# Side-chain replacements in a nanobody against a RelE/ParE family toxin

The target is a type II toxin-antitoxin system RelE/ParE family toxin from Bacteroidales.

Target sequence: MSKMLGWSDKAKEDLEEIFEFYFFKNPQLAARIHDGILDEAERLIEWPEVGQIEDELVRFNLEYPFRRLVTRNGLFKLIYYIVDDSVIISRVWCCRKDPLDFE

Starting nanobody, numbered sequentially along the chain: EVQLVESGGGLVQPGGSLRLSCAASGRTFDRADMGWFRQAPGKGRELVASIAWIIGFKYYPDSVEGRFTISRDNAKRMVYLQMNSLRAEDTAVYYCAAGRFGFEPEKYAYWGQGTQVTVSS

Modelled complex:
């Protein structure tokens, strides 16, 4: 039941911005963060429905609702959707544990 | 279940150029970061180029910066190493590797058999 994993252009740009921010400070840390995000995304190949449906975005695509997966270190959200045989990463957002999530 | 096959090694004079190719098969290529390593006799494996496939970032150590270029053709499932201005110290067995983006061999789970590059007059 494996899916193909894809990345939108915006998600690639998000990841590049994250990488470059950390690379300026510490190249080894940037590599670890990059690799950690990719490892989390690869979970979606076997477990595509593990992320919660993103209620704020449901009205924009009822056939393929967006989902979110928070990375294990709590720093990033993967915003993605499932279509046919694919999981498409649409955004990689920095998660600052912002009260906007649920306060 | 990933197989990597290098080619393009050989004997070249100092100052010359050589292009190495790495053909990949198997499902993990589509999600793998790639690197080129080299190993001279009696030495450990040394990174000479890596590429983070999602973001296209390329890394080179100082010893080859400006002389070597890594590139990737996903449609052909190929990775290349263009080596220019070759020097005697570039003589080594060159390995293609697949895994996660990093600077050390331990980040790379899959390895080719290697191709010999010899820079000699």
């Amino acid at each position: 039941m494996s899916k193909m994993l894809g990345w939108s252009d915006k998600a690639k740009e998000d990841l590049e911005e994250i990488f470059e921010f950390y690379f300026f400070k510490n190249p080894q840390l940037a590599a670890r963060i990059h690799d950690g995000i990719l490892d989390e995304a690869e979970r979606l190949i076997e477990w595509p429905e593990v992320g919660q449906i993103e209620d704020e975005l449901v009205r924009f695509n009822l056939e393929y609702p967006f989902r979110r997966l928070v990375t294990r270190n709590g720093l990033f959200k993967l915003i993605y959707y499932i279509v046919d045989d694919s999981v498409i990463i649409s955004r990689v957002w920095c998660c600052r544990k912002d009260p906007l999530d649920f306060e | 279940e990933v197989q990597l096959v290098e080619s393009g090694g050989g004997l070249v004079q100092p100052g010359g150029s050589l292009r190495l190719s790495c053909a990949a098969s198997g499902r993990t290529f589509d999600r793998a970061d790639m690197g080129w390593f080299r190993q001279a006799p009696g030495k450990g494996r040394e990174l000479v180029a890596s590429i983070a496939w999602i973001i296209g970032f390329k890394y080179y150590p100082d010893s080859v910066e400006g002389r070597f270029t890594i590139s990737r053709d996903n449609a052909k499932r190929m990775v290349y190493l263009q080596m220019n201005s070759l020097r005697a110290e570039d003589t080594a067995v060159y390995y293609c590797a697949a895994g996660r983006f990093g600077f050390e061999p331990e980040k790379y789970a899959y390895w080719g058999q290697g191709t010999q590059v010899t820079v000699s007059s």

All structures and binding outcomes here are computational predictions, and none comes from an experiment.

## Threonine in place of Met34

Think of threonine in place of the binder's Met34 as a predicted upgrade to binding. Neither residue makes a steady contact with the target from this CDR1 position, and the only change elsewhere is that the binder's Ile54 loses touch with target Leu15. The contacts do not explain the gain. Position 34 usually points into a nanobody's core, so the smaller side chain may alter how the loops sit. This candidate becomes the baseline.

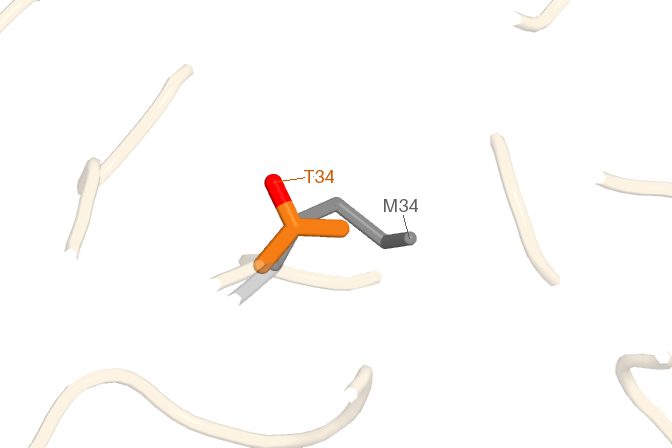
Threonine in place of Met34, with no target residue near enough to draw; close-ups show the old side chain in gray, the new one in orange and target residues in blue. These views use one predicted model apiece and draw its polar contacts as dashes; some don't hold up in repeat predictions, and the text doesn't count them.

## Tryptophan in place of Ile54

With tryptophan in place of Ile54, predicted binding is far weaker than the baseline's. The CDR2 isoleucine rests against target Trp7, Lys12 and Leu38, where a strand meets helical surface. The tryptophan candidate has no reliable docked structure, so there are no new contacts to compare. A large, rigid indole may not fit a spot that suits a compact aliphatic group. Ile54 stays.

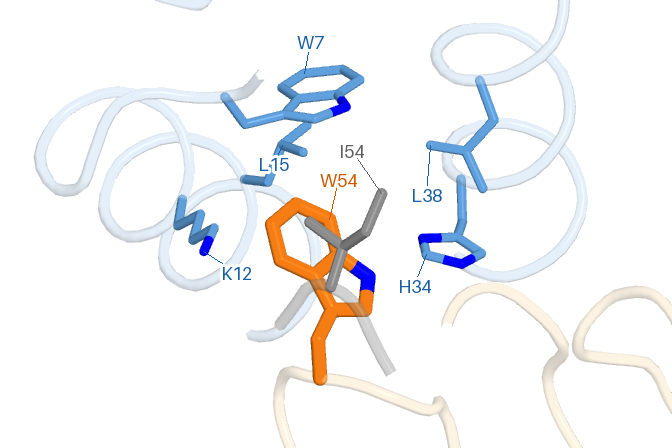
Tryptophan in place of Ile54, beside target Trp7, Lys12, Leu15, His34 and Leu38.

## Isoleucine in place of Ala52 and tyrosine in place of Phe103

Isoleucine in place of Ala52, together with tyrosine in place of Phe103, ties with the baseline in predicted binding. In CDR2, Ala52 only grazes target His34, while isoleucine lies against both His34 and Phe19. In CDR3, tyrosine keeps the phenylalanine's contacts with target Pro27, Gln28 and Ala31 and adds a hydrogen bond to the Pro27 backbone.

Elsewhere, the binder's Ile54 regains target Leu15, and Arg100 gains a salt bridge and a backbone hydrogen bond with target Asp35. The binder's Asp33 is no longer near the like charge of Asp35, but its Arg31 loses target Glu42 and Ile45. These gains and losses may cancel. Neither replacement is kept.

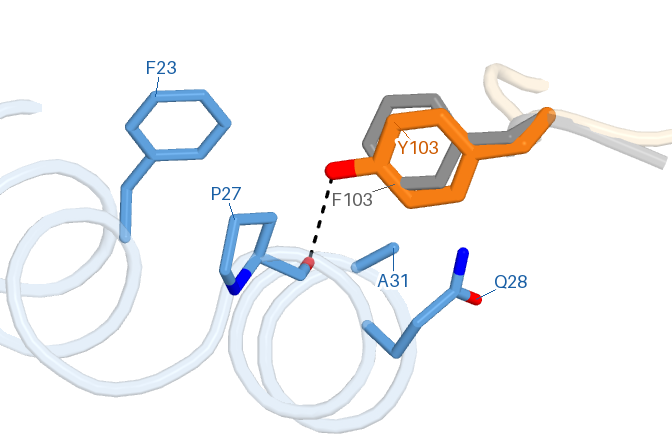
Tyrosine in place of Phe103, beside target Phe23, Pro27, Gln28 and Ala31.

## Threonine in place of Ile54

Threonine in place of Ile54 is a large predicted downgrade. The isoleucine's contacts with target Trp7, Lys12 and Leu38 give way to a complex that cannot be modelled with confidence. Threonine branches like isoleucine, but it is shorter and brings a hydroxyl to a largely nonpolar patch. Read alongside the tryptophan result, this suggests that the site needs both the right size and a hydrophobic surface. The baseline holds.

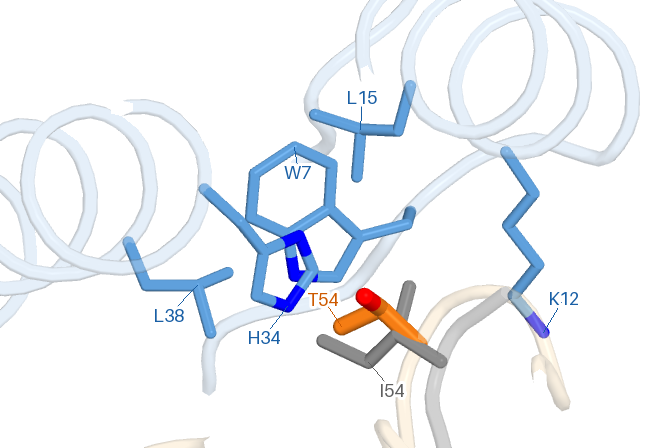
Threonine in place of Ile54, with target Trp7, Lys12, Leu15, His34 and Leu38.

## Aspartate in place of Lys107

For aspartate in place of Lys107, the prediction is essentially unchanged binding. The CDR3 lysine forms a salt bridge with target Asp35, whereas aspartate has no lasting target contact. The binder's Tyr59 also loses its baseline contact with target Phe23. Since even a charge reversal is tolerated, the salt bridge probably contributes little, as is common for ion pairs exposed to water. Lys107 is retained.

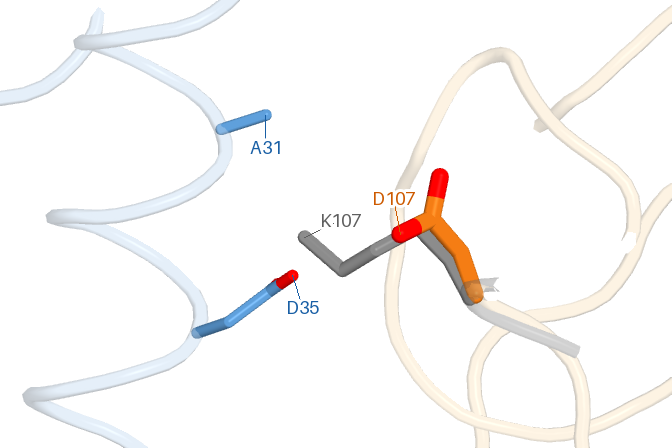
Aspartate in place of Lys107, near target Ala31 and Asp35.

## Asparagine in place of Thr28

Set against the baseline, asparagine in place of the binder's Thr28 is a draw in predicted binding. Neither small polar side chain engages the target steadily from this CDR1 position, which fits the neutral result. Contact between the binder's Tyr59 and target Phe23 again disappears at no evident cost. The replacement is not carried forward.

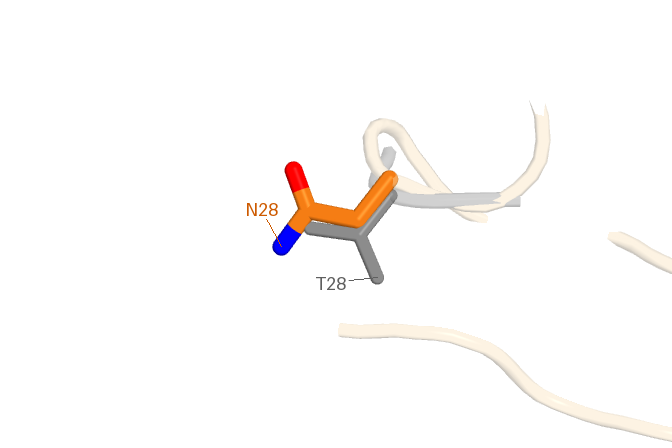
Asparagine in place of Thr28, with no target residue close enough to be shown.

## Arginine in place of Lys107

Arginine in place of Lys107 counts as a downgrade to predicted binding. The charge is the same, but arginine trades the salt bridge with target Asp35 for a hydrogen bond to the backbone of target Ala31. Around Asp35, the binder's Arg100 gains a salt bridge, Asp33 is no longer close, and Phe101 loses its backbone hydrogen bond.

Aspartate at 107 gives up the same salt bridge without penalty, so that loss is an unlikely cause. More plausibly, the bulkier guanidinium group shifts CDR3 against the target helix. The baseline keeps lysine.

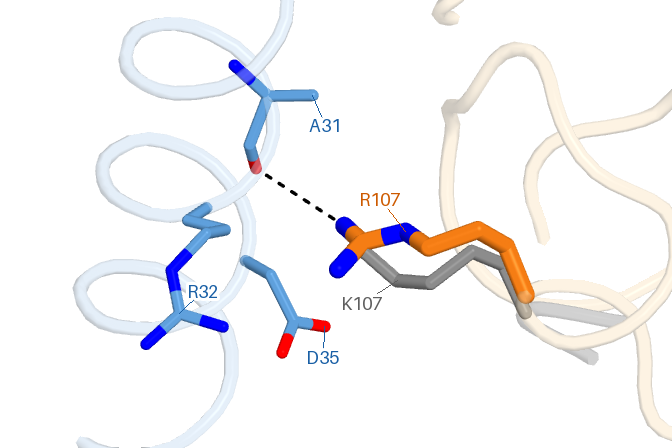
Arginine in place of Lys107, beside target Ala31, Arg32 and Asp35.

## Leucine in place of Tyr59 and threonine in place of Glu104

With leucine in place of Tyr59 and threonine in place of Glu104, computed binding falls far below the baseline. Tyr59 in CDR2 lies against target Phe23, and Glu104 in CDR3 just brushes target Gln28. The candidate yields no trustworthy binding arrangement. Tyr59 has lost its Phe23 contact harmlessly in other candidates, so that alone is a poor explanation. Either replacement might disturb the loops, and their effects cannot be separated. Both are dropped.

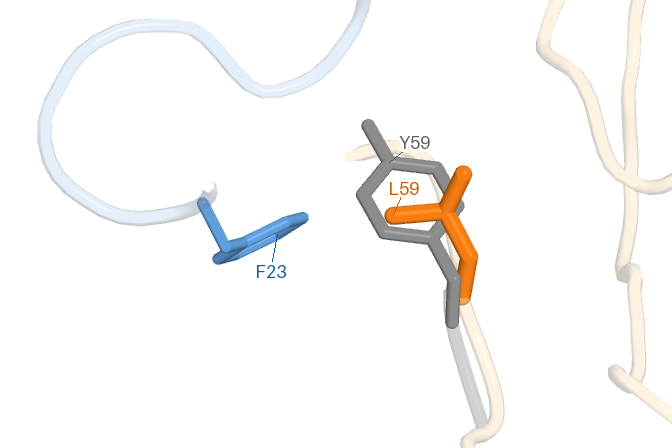
Leucine in place of Tyr59, next to target Phe23.

## Tryptophan in place of Phe101 and serine in place of Phe103

Comparing tryptophan in place of Phe101 and serine in place of Phe103 with the baseline, the predicted advantage goes to the baseline by a wide margin. Phe101 sits against target Phe19 and Ala31 and makes a backbone hydrogen bond to Asp35, while Phe103 covers target Pro27, Gln28 and Ala31. With both changed, the nanobody's placement is uncertain. Tryptophan may crowd one site, serine may leave the other uncovered, or both. The phenylalanines stay.

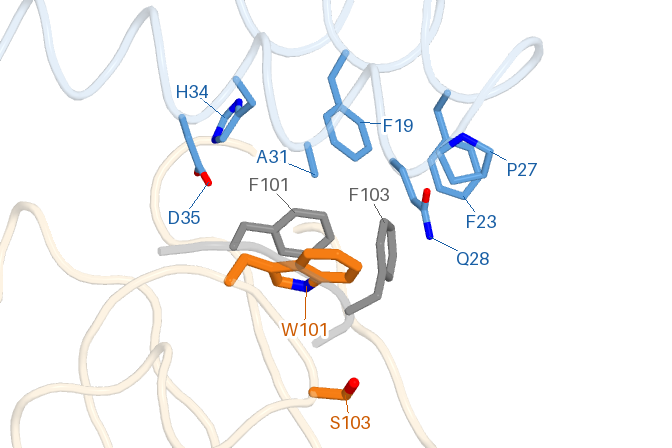
Tryptophan in place of Phe101 and serine in place of Phe103, with target Phe19, Phe23, Pro27, Gln28, Ala31, His34 and Asp35.

## Methionine in place of Ile54 and tyrosine in place of Glu104

Think of methionine in place of Ile54, paired with tyrosine in place of Glu104, as a step down in predicted binding. Methionine reaches the same target residues as isoleucine: Trp7, Lys12 and Leu38. Tyrosine turns a glancing contact with target Gln28 into close packing and a hydrogen bond, but the binder's Phe101 loses its backbone hydrogen bond to target Asp35. The cost could lie in methionine's flexibility or in a CDR3 shift caused by tyrosine. Neither is adopted.

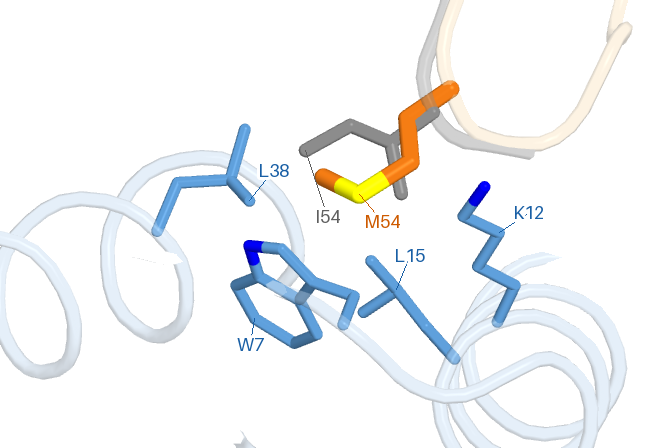
Methionine in place of Ile54, beside target Trp7, Lys12, Leu15 and Leu38.

## Lysine in place of Arg31 and methionine in place of Phe103

The prediction for lysine in place of Arg31 and methionine in place of Phe103 is much weaker binding. In the baseline, Arg31 of CDR1 lies along target Glu42 and Ile45 and forms a salt bridge with Glu42, while Phe103 covers target Pro27, Gln28 and Ala31. The candidate has no dependable bound structure. Lysine keeps the charge and methionine the hydrophobicity, but each gives up a flat group, so shape may matter at either position. The baseline is unchanged.

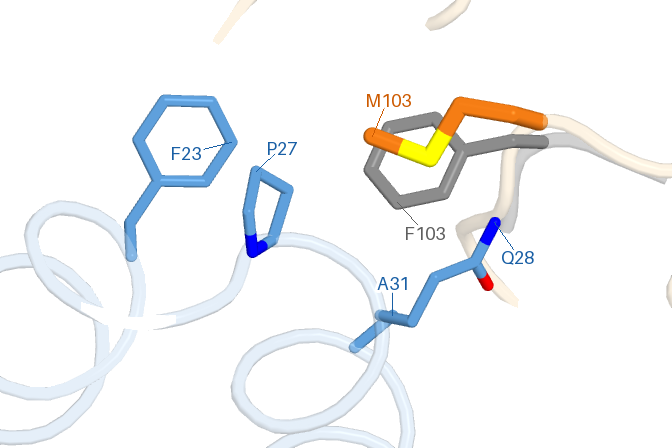
Methionine in place of Phe103, near target Phe23, Pro27, Gln28 and Ala31.

## Valine in place of Ile55

Valine in place of Ile55 loses heavily to the baseline in predicted binding. This CDR2 isoleucine touches Leu15, Glu16 and Phe19 along a target helix. Valine, one carbon shorter, keeps Leu15 and Glu16 but no longer reaches Phe19. The binder's Ile54 regains target Leu15, which does not make up the difference. The extra carbon probably completes a snug hydrophobic fit against the Phe19 ring. Ile55 stays.

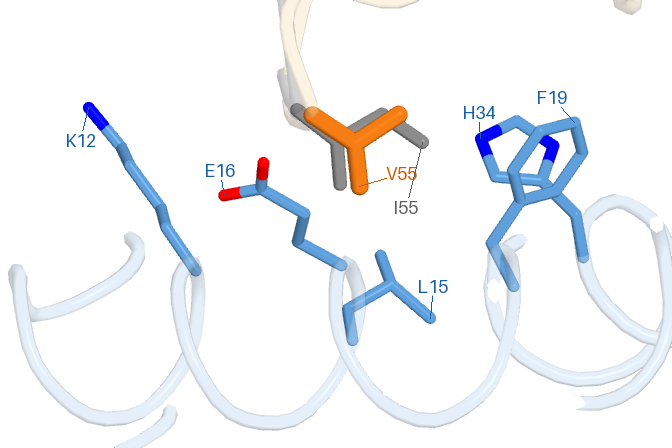
Valine in place of Ile55, with target Lys12, Leu15, Glu16, Phe19 and His34.

## Valine in place of Trp53 and tyrosine in place of Phe103

Valine in place of Trp53, together with tyrosine in place of Phe103, is a predicted upgrade. Neither tryptophan nor valine at CDR2 position 53 holds a steady target contact. Tyr103 again keeps target Pro27, Gln28 and Ala31 and hydrogen-bonds to the Pro27 backbone. Next to position 53, the binder's Ile54 gains target Leu15 and loses Leu38, and Ile55 gains target His34.

Removing the bulky tryptophan may let CDR2 settle differently, although this candidate alone cannot divide the credit. It becomes the baseline, carrying Thr34, Val53 and Tyr103.

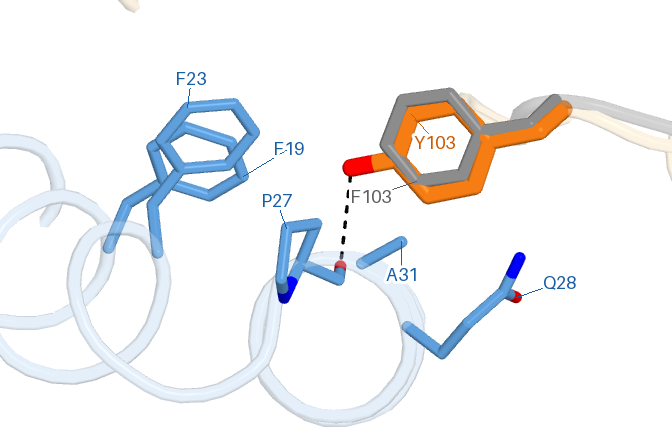
Tyrosine in place of Phe103, with target Phe19, Phe23, Pro27, Gln28 and Ala31.

## Tyrosine in place of Ile55

With tyrosine in place of Ile55, modelled binding is far weaker than the baseline's. Tyrosine keeps the contacts with target Leu15, Glu16, Phe19 and His34 and adds a hydrogen bond to His34. The binder's Asp33 also bonds to His34 and is no longer near target Asp35, and Ile54 picks up target Lys12.

However, the binder's Phe101 loses both its contact with target Ala31 and its backbone hydrogen bond to Asp35. The larger ring may displace CDR3. With valine apparently too short and tyrosine too bulky, the site seems closely matched to isoleucine, which is kept.

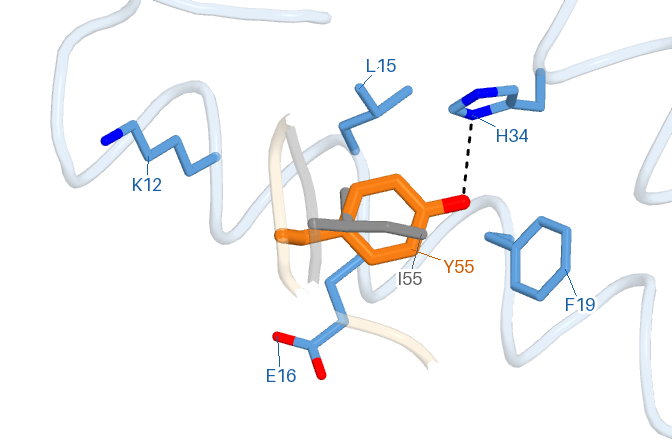
Tyrosine in place of Ile55, beside target Lys12, Leu15, Glu16, Phe19 and His34.

## Leucine in place of Phe101

Between leucine in place of Phe101 and the baseline, the prediction favors the baseline. Leucine keeps target Phe19 and the backbone hydrogen bond to Asp35, but touches His34 instead of Ala31. The binder's Arg31 gains packing against target Glu42, while Tyr59 loses target Phe23, and Tyr103 loses both target Ala31 and its bond to the Pro27 backbone. The flat phenyl ring probably fills this site better and helps position Tyr103. Phe101 stays.

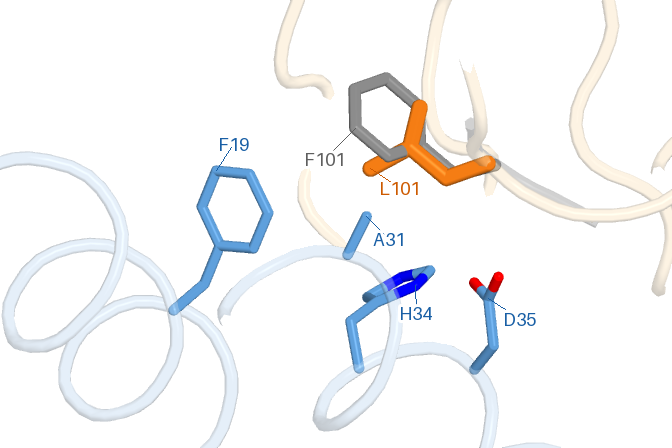
Leucine in place of Phe101, among target Phe19, Ala31, His34 and Asp35.

## Phenylalanine in place of Ile54 and tyrosine in place of Phe101

Phenylalanine in place of Ile54, combined with tyrosine in place of Phe101, is a severe downgrade in predicted binding. Baseline Ile54 meets target Trp7 and Leu15, and Phe101 meets target Phe19, Ala31 and Asp35. The candidate settles into no convincing complex. A ring at 54 recalls the tryptophan result, but a hydroxyl at 101 could also be hard to accommodate, so the cause stays open. Both are discarded.

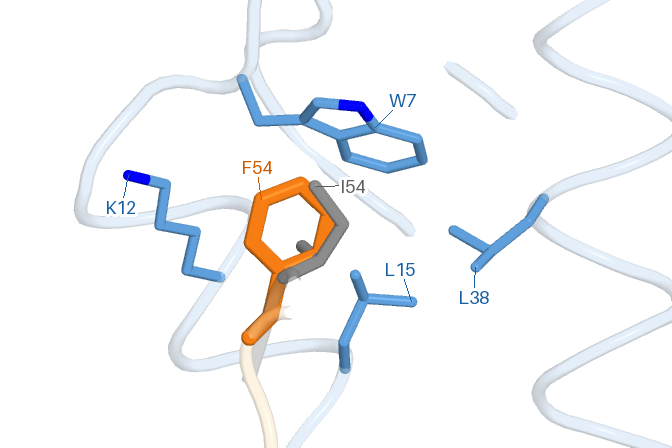
Phenylalanine in place of Ile54, near target Trp7, Lys12, Leu15 and Leu38.

## Phenylalanine in place of Tyr103

Phenylalanine in place of Tyr103 leaves predicted binding about where it is. The ring still covers target Pro27 and Gln28, but the hydrogen bond to the Pro27 backbone and the contact with target Ala31 are gone. The binder's Ile55 also loses target His34. The hydroxyl therefore seems to add little, which points to Val53 as the likelier source of the earlier joint gain. The baseline keeps Tyr103.

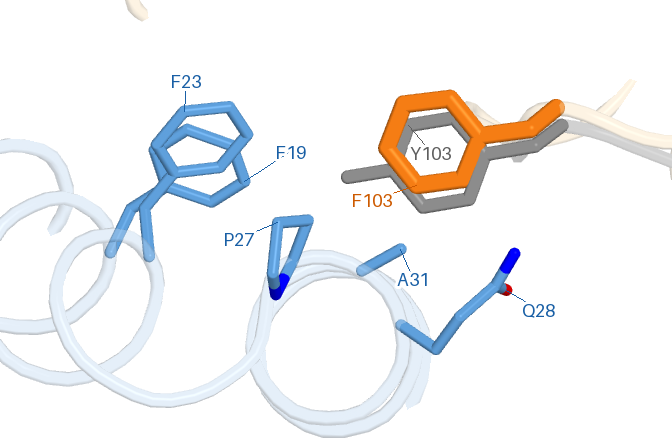
Phenylalanine in place of Tyr103, with target Phe19, Phe23, Pro27, Gln28 and Ala31.

## The final design and what the target favors

The best design carries threonine in place of Met34, valine in place of Trp53 and tyrosine in place of Phe103. Its predicted binding is far better than the starting nanobody's, and its interface is modelled with confidence.

Final sequence: EVQLVESGGGLVQPGGSLRLSCAASGRTFDRADTGWFRQAPGKGRELVASIAVIIGFKYYPDSVEGRFTISRDNAKRMVYLQMNSLRAEDTAVYYCAAGRFGYEPEKYAYWGQGTQVTVSS

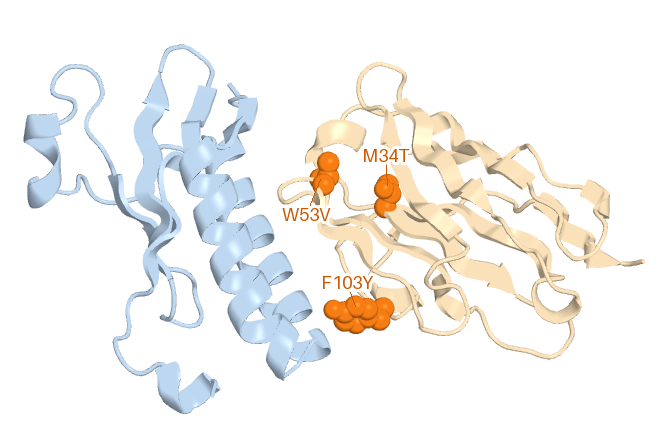
The whole final complex, with the target in pale blue, the binder in pale orange and the side chains that differ from the start as orange spheres.

The predictions favor a closely fitted hydrophobic center. In CDR2, that means isoleucine at 54 against target Trp7 and Leu15, and isoleucine at 55 against target Leu15, Glu16, Phe19 and His34. In CDR3, they favor phenylalanine at 101 against target Phe19 and Ala31, and either phenylalanine or tyrosine at 103 over target Pro27 and Gln28. The binder's Phe57 lies against target Phe19 and Phe23, with Tyr59 also at Phe23, though neither is tested alone.

The target's acidic patch is met by arginines. The binder's Arg31 pairs with Glu42 and touches Leu5 and Ile45, while Arg100 pairs with Asp39 and Glu42 and lies along Asp35 and Leu38. Their individual importance is not established, and the salt bridge from the binder's Lys107 to target Asp35 appears dispensable.

The predictions disfavor tryptophan or threonine at 54, valine or tyrosine at 55, leucine at 101 and arginine at 107. They also warn against adding hydrogen bonds at the expense of the Phe101 backbone bond to target Asp35. What they favor is keeping the central side chains and using smaller ones at binder positions 34 and 53, which make no steady target contact but may shape the loops that do.